# Shaping a nanobody against a bacterial DUF6985 protein

The target is a bacterial DUF6985 domain-containing protein, possibly just one domain of it.

Target sequence: MLHDIFGEITFDIGWKRETDISLFGKNYTVKLKIQAYFEEDGITQEQEKSYLAYREDEAGKLHAAEALLRSYSDAPTTRFCPKTLLFGRDGSCALLFDDVEEPEEGIAVCLLPEEKVVSQDEYL

The binder is a 115-residue nanobody, numbered sequentially rather than by an antibody scheme.

Starting sequence: QVQLQESGGGLVQAGGSLRLSCAVSGIGLKIYDVYWYRQAPGKQRELVAIILKNGETLYADSAKGRFTISRDNTKNTVYLQMDNLKPEDTAVYYCNAKRGGVEYWGQGTQVTVSS

Structure prediction before any mutation:
């Protein structure tokens, strides 16, 4: 489907497309995901608002994520691999990472409404 | 080593019932959300029902009032009770277990509903 704000997205356990981000000077292709359980649930106004806020200051948000990851690990680029930029139904936004030290759990770097690191078990 | 195995599918007449099972080995199901999907020939895979790790259940509109998802953590198994079946429920049914950054899929079980 073509969305006015998100561009061309498909539904498969949420609305999805690929997007590129830069972290620690490296480029990554990650999944942009707009959370929904069922296609009929649609996309919320809060999801649109949080995406627009993220896009307005993407560089600032990604720099904040880098700082959080550095405070969490001495070697963040070898430990963490970004996989998903997630927009929750309430307007929350987080960048989800695989974690080589905790591969079943991973971490979430929260960007909206507040900046913090939590486990993916806690966040999801 | 993690395996999800669906069973309980088969041929049933319209108005009938089936109970699908998703038996899980290699992980403890208690900390996973479990999803039932279905895919009919030539159609997109669609989510039918969810049971969250906290016990909360959610259903697609097409399943509400007819299907019931449940979990038995002591048997490491999730069930989908399907009542008042219709020909349009004919599909391969898949279970999916999801936690944090991982997910696991079963191989599917065929459900065929004849008129």
């Amino acid at each position: 489907m073509l969305h006015d704000i998100f561009g061309e997205i498909t539904f498969d356990i949420g609305w999805k497309r690929e997007t590129d981000i830069s972290l620690f000077g490296k480029n990554y292709t990650v999944k942009l995901k707009i959370q929904a359980y069922f296609e009929e649930d649609g996309i919320t106004q809060e999801q649109e608002k949080s995406y627009l806020a993220y896009r307005e200051d993407e560089a600032g948000k990604l720099h904040a994520a880098e700082a959080l990851l550095r405070s969490y690990s001495d070697a963040p680029t070898t430990r963490f691999c970004p996989k998903t930029l997630l927009f929750g139904r309430d307007g929350s936004c987080a960048l989800l990472f695989d974690d080589v030290e905790e591969p079943e759990e991973g971490i979430a770097v929260c960007l909206l409404p507040e900046e913090k690191v939590v486990s993916q078990d806690e966040y999801l | 080593q993690v395996q999800l195995q669906e069973s309980g599918g088969g041929l049933v007449q319209a108005g009938g019932s089936l109970r699908l099972s998703c038996a899980v080995s290699g992980i403890g199901l208690k900390i996973y959300d479990v999803y039932w999907y279905r895919q009919a020939p030539g159609k997109q895979r669609e989510l039918v029902a969810i049971i969250l790790k906290n016990g909360e259940t959610l259903y697609a509109d097409s399943a509400k009032g007819r299907f019931t998802i449940s979990r038995d953590n002591t048997k490491n198994t999730v069930y989908l009770q399907m009542d008042n079946l219709k020909p349009e429920d004919t599909a391969v049914y898949y279970c999916n277990a999801k936690r944090g950054g991982v997910e696991y899929w079963g191989q599917g079980t065929q459900v065929t509903v004849s008129s």

The target's site includes exposed hydrophobic residues (Ile13, Tyr37, Phe38), a stretch of strand (Leu96 to Asp98) and nearby acids (Glu104, Glu105, Asp121). All structures and binding outcomes here are computed, not measured. Each candidate is built on and compared with the template, the best design so far. Swaps always refer to the binder.

## 1. N54S + G101L

Asn54 in CDR2 has no lasting contact, and Gly101 in CDR3 only grazes the target's Glu104, Glu105 and Gln120. Predicted affinity rises, and this becomes the template. Ser54 stays unengaged, while Leu101 rests against those three residues and target Gly106, with a main-chain hydrogen bond to Glu104. Filling that space is the likely gain, though the swaps are not separated.

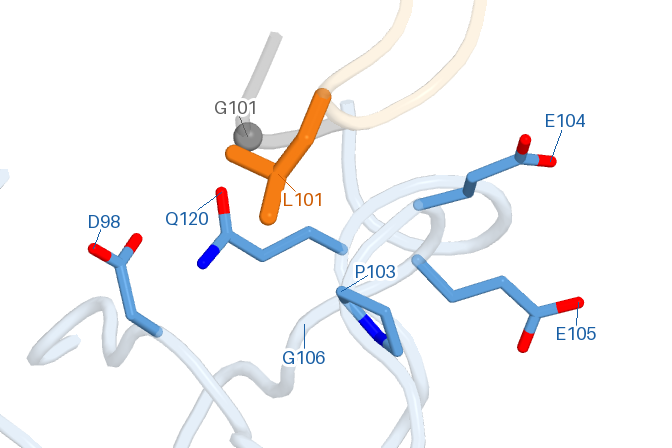
G101L near Glu104, Glu105 and Gln120, with the old side chain gray, the new one orange and target residues blue. Each close-up shows one of several predicted models, with close polar atoms joined by dashes; the text follows the consensus of the predictions, so the two can differ.

## 2. I50T + L101R

Ile50 in CDR2 lies against the target's Tyr37 and Phe38, and Leu101 holds its new contacts. The modelled interface deteriorates. Arg101 forms a salt bridge with target Asp98, but Thr50 only brushes Tyr37. A polar side chain probably suits this aromatic patch poorly.

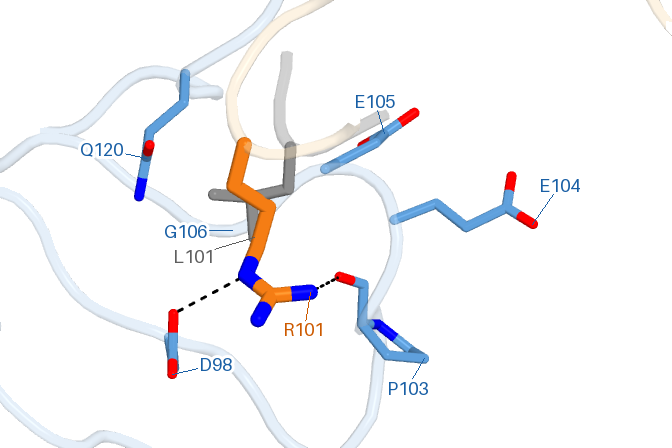
L101R with target Asp98, Pro103 and Glu104.

## 3. Y59F + L101F

Tyr59 in CDR2 skims the target's Phe38, while Leu101 sits by target Glu104. Predicted affinity is essentially unchanged, so the template stays. Phe59 remains peripheral. Phe101 loses the main-chain bond but reaches target Lys83, Leu96, Phe97 and Asp98, apparently an even trade.

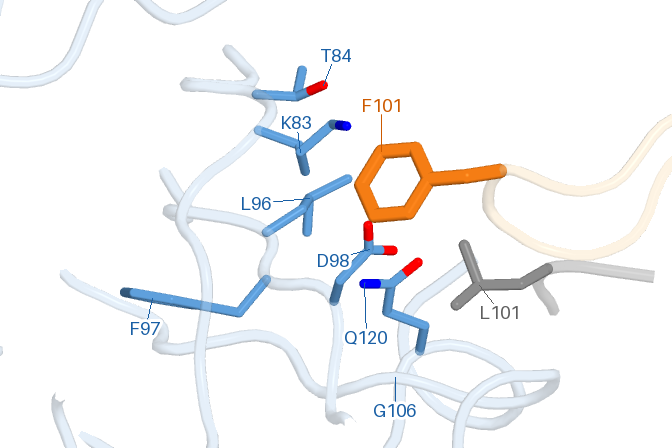
L101F with target Lys83, Leu96, Phe97 and Asp98.

## 4. L52Y + L58F

In CDR2, Leu52 lightly touches the target's Tyr37, and Leu58 covers both Tyr37 and Phe38. These swaps are expected to hurt badly. The binder can no longer be placed reliably, so there are no contacts to interpret. The added rings may crowd the patch.

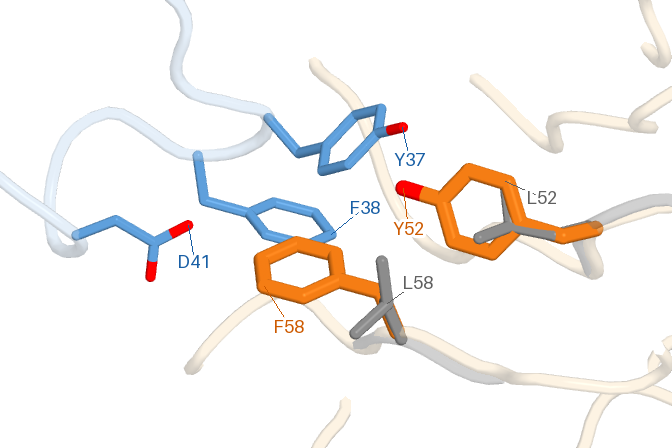
L52Y + L58F laid onto the template's pose, near target Tyr37, Phe38 and Asp41.

## 5. Y35W + L101T

The binder's Tyr35 in CDR1 leans on target Tyr37, and Leu101 lies along the Glu104 loop. Predicted affinity falls. Trp35 adds contact with target Ile13, but binder Ile50 loses Phe38. Thr101 hydrogen-bonds to the backbone of target Pro103 and Glu104 without leucine's packing. Either change could be responsible.

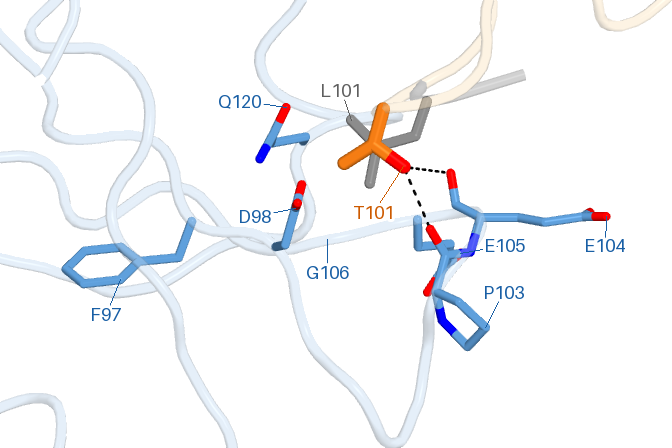
L101T with target Pro103, Glu104 and Glu105.

## 6. R99Y + L101D

Arg99 in CDR3 makes a salt bridge with target Asp121, and Leu101 sits among other target acids. Predicted affinity decreases sharply, and no dependable binding arrangement emerges. Removing a positive charge and adding a negative one plausibly leaves CDR3 repelled by this surface.

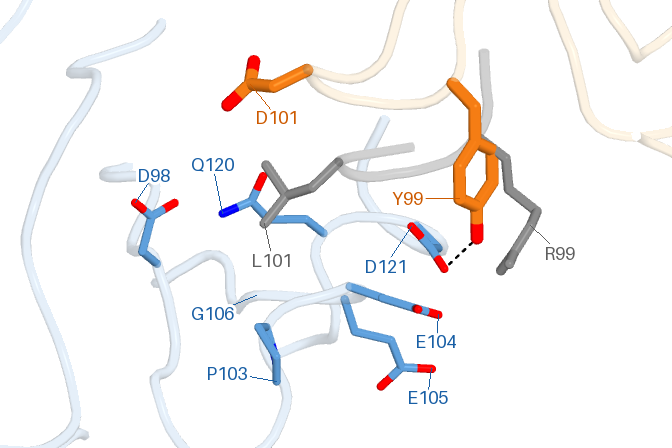
R99Y + L101D with target Asp98, Glu104 and Asp121.

## 7. I50V + L101T

Ile50 spans the target's Tyr37 and Phe38, and Leu101 rests by target Glu104. The pair is predicted to be harmless but brings no gain, and is not kept. Val50 retains Tyr37, Thr101 repeats its backbone bonds, and framework Arg45 regains a salt bridge with target Asp12. Threonine is tolerated here, which casts suspicion on Trp35 in candidate 5.

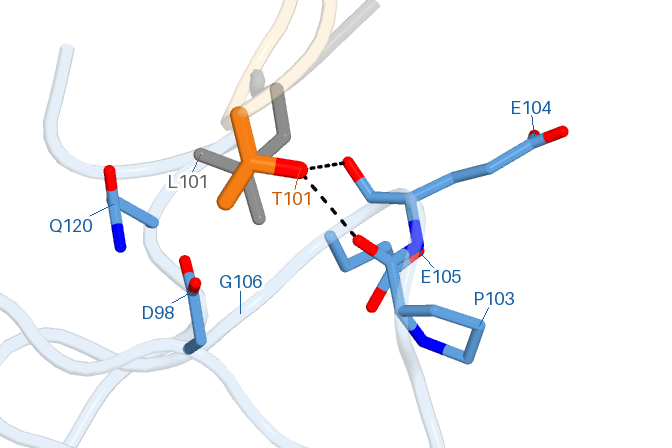
L101T with target Asp98, Pro103 and Glu104.

## 8. Y35K + G100F + L101H

Tyr35 touches target Tyr37. In CDR3, Gly100 has a backbone hydrogen bond to target Asp121, and Leu101 contacts Glu104. The combination is predicted to be very harmful, leaving the complex ill-defined. Phenylalanine might disrupt a turn that needs glycine, but no single swap can be blamed.

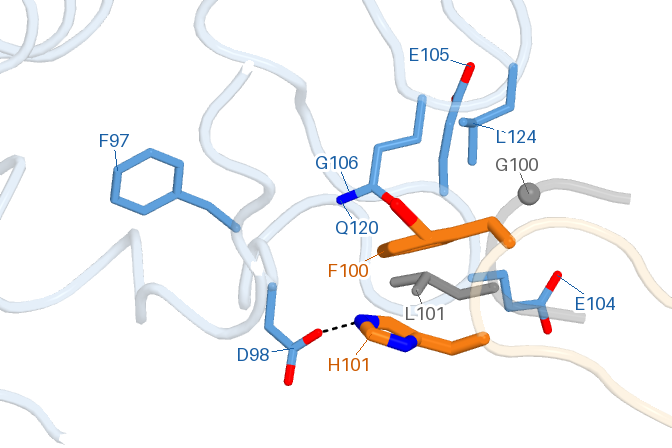
G100F + L101H near target Glu104, Gln120 and Leu124.

## 9. L58N + L101R

Leu58 covers the target's Tyr37 and Phe38, and Leu101 lines the Glu104 loop. The modelled interface deteriorates. Asn58 keeps Tyr37 but loses Phe38, while Arg101 again pairs with target Asp98. As in candidate 2, that salt bridge seems unable to offset weaker hydrophobic cover, though arginine itself may carry a cost.

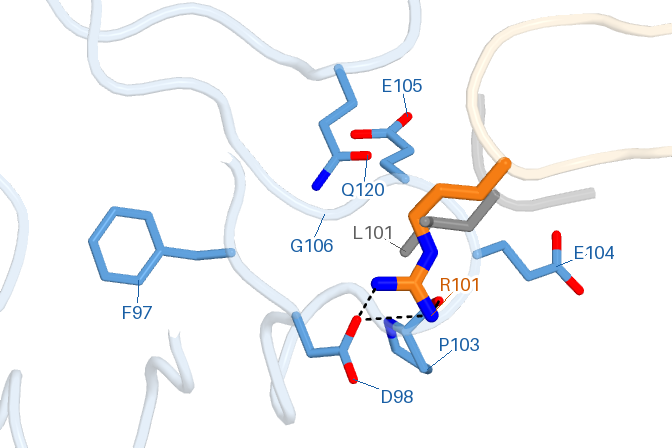
L101R with target Asp98, Pro103 and Gln120.

## 10. Y59V + R99S

Tyr59 sits at the edge of target Phe38, and Arg99 pairs with target Asp121. Predicted affinity decreases. Val59 is still marginal, and Ser99 offers Asp121 only a hydrogen bond. The missing charge and reach are the likelier explanation.

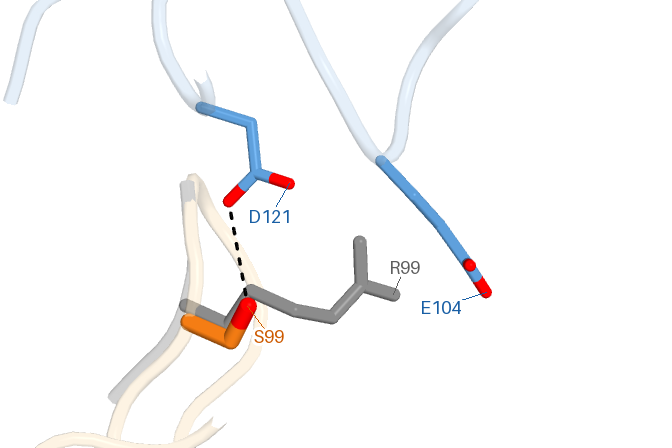
R99S with target Glu104 and Asp121.

## 11. L58G + Y59F

Leu58 rests on the target's Tyr37 and Phe38, with Tyr59 at the margin. This pair is expected to hurt. Gly58 scarcely reaches Phe38, and binder Ile50 loses that ring too. Since Phe59 appeared in a neutral candidate, removing the leucine side chain is the probable cause.

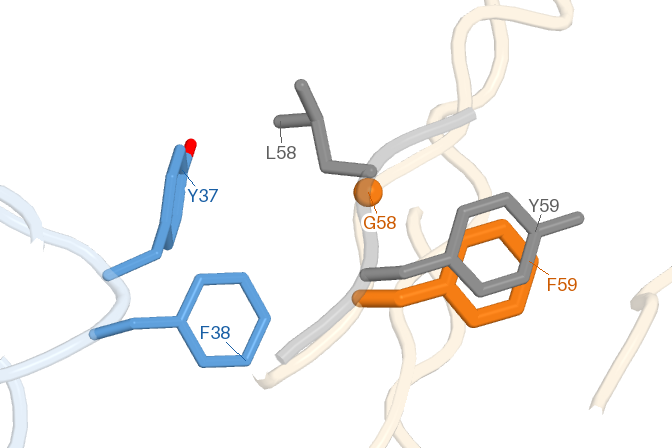
L58G + Y59F with target Tyr37 and Phe38.

## 12. K53R + L101K

Lys53 in CDR2 grazes target Asp121, and Leu101 lies against the Glu104 loop and Gln120. Predicted affinity holds steady, as does the template. Arg53 forms a salt bridge with Asp121, and Lys101 forms one with target Asp98 while keeping leucine's packing partners. The cost of stripping water from these charges may cancel their benefit.

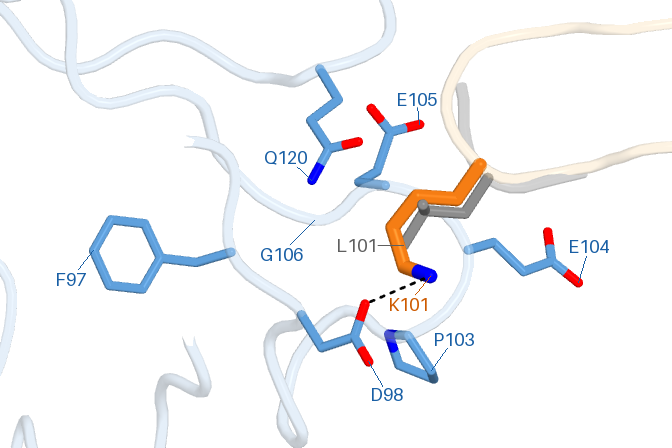
L101K with target Asp98, Glu104 and Gln120.

## 13. Y59W + R99K

Tyr59 brushes target Phe38, and Arg99 bridges to target Asp121. Predicted affinity falls. Trp59 adds no real contact. Lys99 still touches Asp121 but loses the salt bridge, hydrogen-bonding to the backbone of target Glu104 instead. This suggests that arginine's geometry matters as well as its charge.

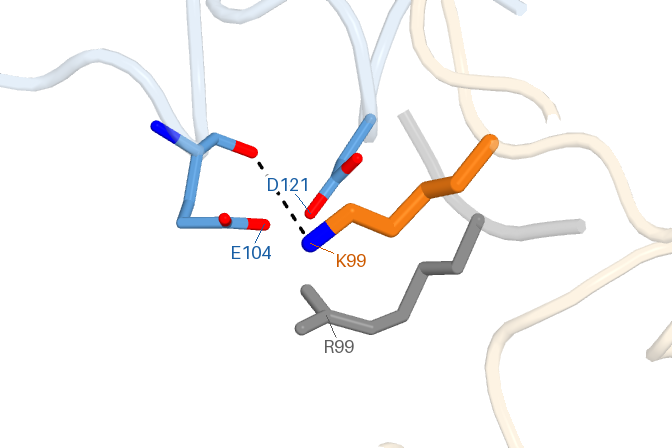
R99K with target Glu104 and Asp121.

## 14. Y59G + L101S

Tyr59 has only a glancing contact with target Phe38, whereas Leu101 nestles by target Glu104 and Gln120. The swaps are predicted to be harmful. Ser101 makes only faint contacts and lacks the backbone bonds threonine managed. Gly59 may also loosen the binder's own strand.

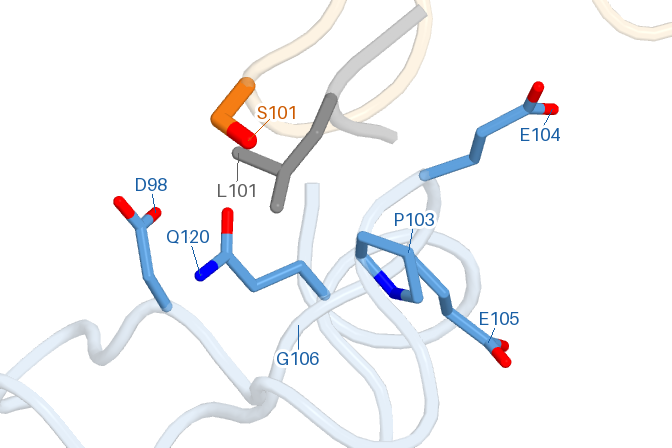
L101S with target Asp98, Pro103 and Gln120.

## 15. K53H + L58Y

Lys53 just reaches target Asp121, and Leu58 spans target Tyr37 and Phe38. The modelled interface deteriorates. His53 disengages, and although Tyr58 touches both rings, binder Tyr35 loses Tyr37. Crowding at position 58 would fit candidate 4, but the lost positive charge could also matter.

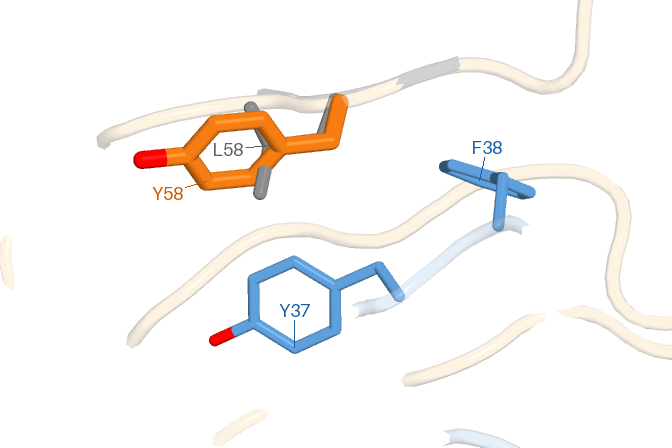
L58Y with target Tyr37 and Phe38.

## 16. I31R + I50V

Ile31 in CDR1 has no consistent partner, and Ile50 touches the target's Tyr37 and Phe38. Predicted affinity increases, making this the new template. Arg31 forms a salt bridge with target Asp121, while Val50 keeps only Tyr37. Binder Arg99 gains contacts with target Glu104 as Leu101 loses its main-chain bond there. Arg31 is the likelier contributor, although it is not tested alone.

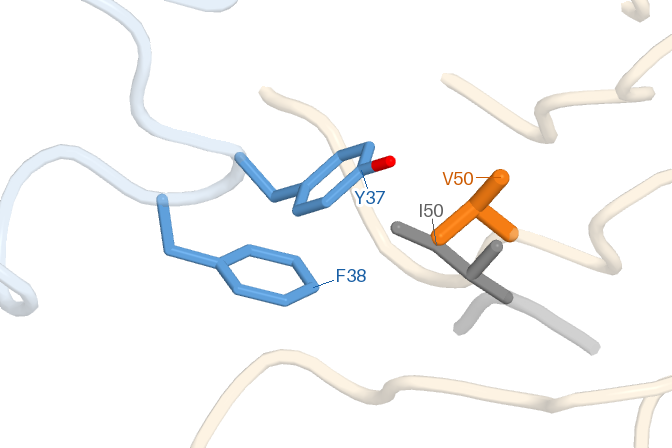
I50V with target Tyr37 and Phe38.

## 17. V50I + V102L

Val50 contacts target Tyr37, and Val102 in CDR3 skims target Pro103 and Glu104. Predicted affinity stays about level, and neither swap is adopted. Ile50 recovers Phe38 and Leu102 settles against Glu104, but binder Tyr35 loses Tyr37. Either branched hydrophobic residue appears to serve at position 50.

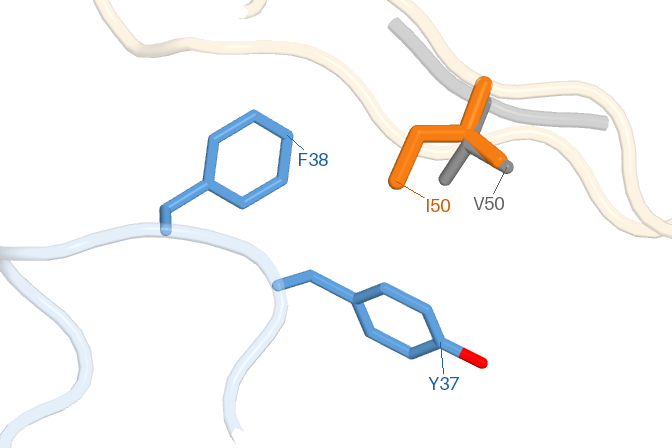
V50I with target Tyr37 and Phe38.

## 18. Y35A + L58I + V102L

Tyr35 now touches the target's Ile13 and Tyr37, Leu58 covers Tyr37 and Phe38, and Val102 lies loosely by Glu104. The modelled interface improves, and the swaps are kept. Ala35 gives up its contacts, Ile58 holds both rings, and Leu102 rests on Glu104. Framework Trp105 reaches target Ile13, while binder Asp61 lets go of target Glu40. Removing bulk may let the surfaces settle together, but the contacts do not single out a cause.

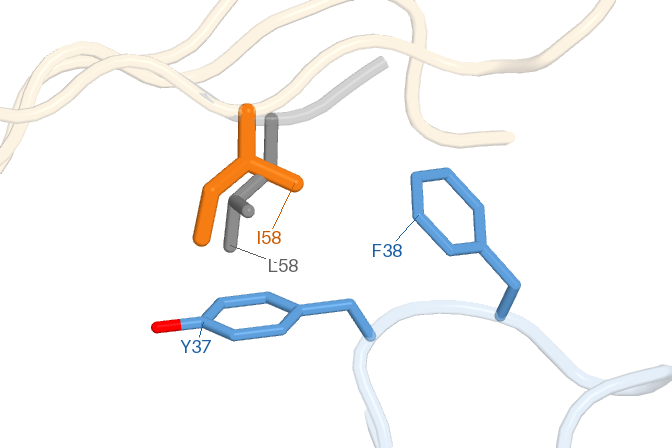
L58I with target Tyr37 and Phe38.

## The resulting design

Candidate 18 is the best overall, with a confidently modelled interface and a large predicted gain over the start. It carries I31R + Y35A + I50V + N54S + L58I + G101L + V102L.

Final sequence: QVQLQESGGGLVQAGGSLRLSCAVSGIGLKRYDVAWYRQAPGKQRELVAVILKSGETIYADSAKGRFTISRDNTKNTVYLQMDNLKPEDTAVYYCNAKRGLLEYWGQGTQVTVSS

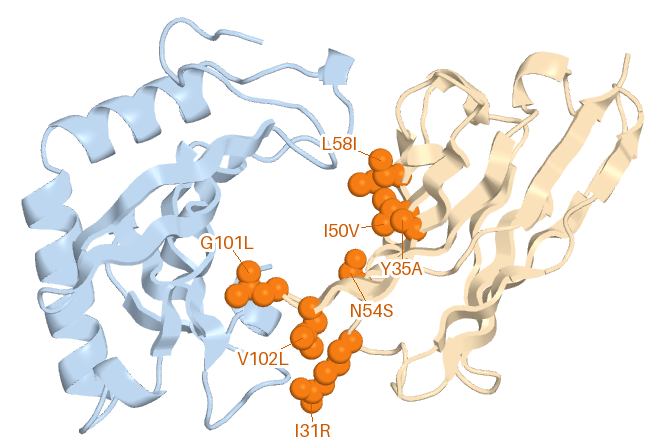
The final complex, with the target pale blue, the binder pale orange and side chains that differ from the start as orange spheres.

## What this target wants

The predictions favor moderately sized hydrophobic side chains over the target's Tyr37 and Phe38: valine or isoleucine at binder position 50 and leucine or isoleucine at 58, supported by framework Leu47 and Ala60. Position 35 can be small. The binder's own Tyr37 and Trp105 cover target Ile13, and Arg45 pairs with target Asp12.

On the acidic side, they favor arginine at binder positions 31 and 99, both reaching target Asp121, with Arg99 also engaging Glu104. Binder Leu101 lies against the target's Leu96 to Asp98 strand and Gln120, with Leu102 on Glu104. Phenylalanine, lysine and threonine appear tolerable at 101, without evident advantage.

The changes to avoid, inferred from combined swaps, are polar residues at 50 or 58, glycine or aromatics at 58, extra bulk at 35, 52 or 100, replacement of Arg99, and aspartate or serine at 101.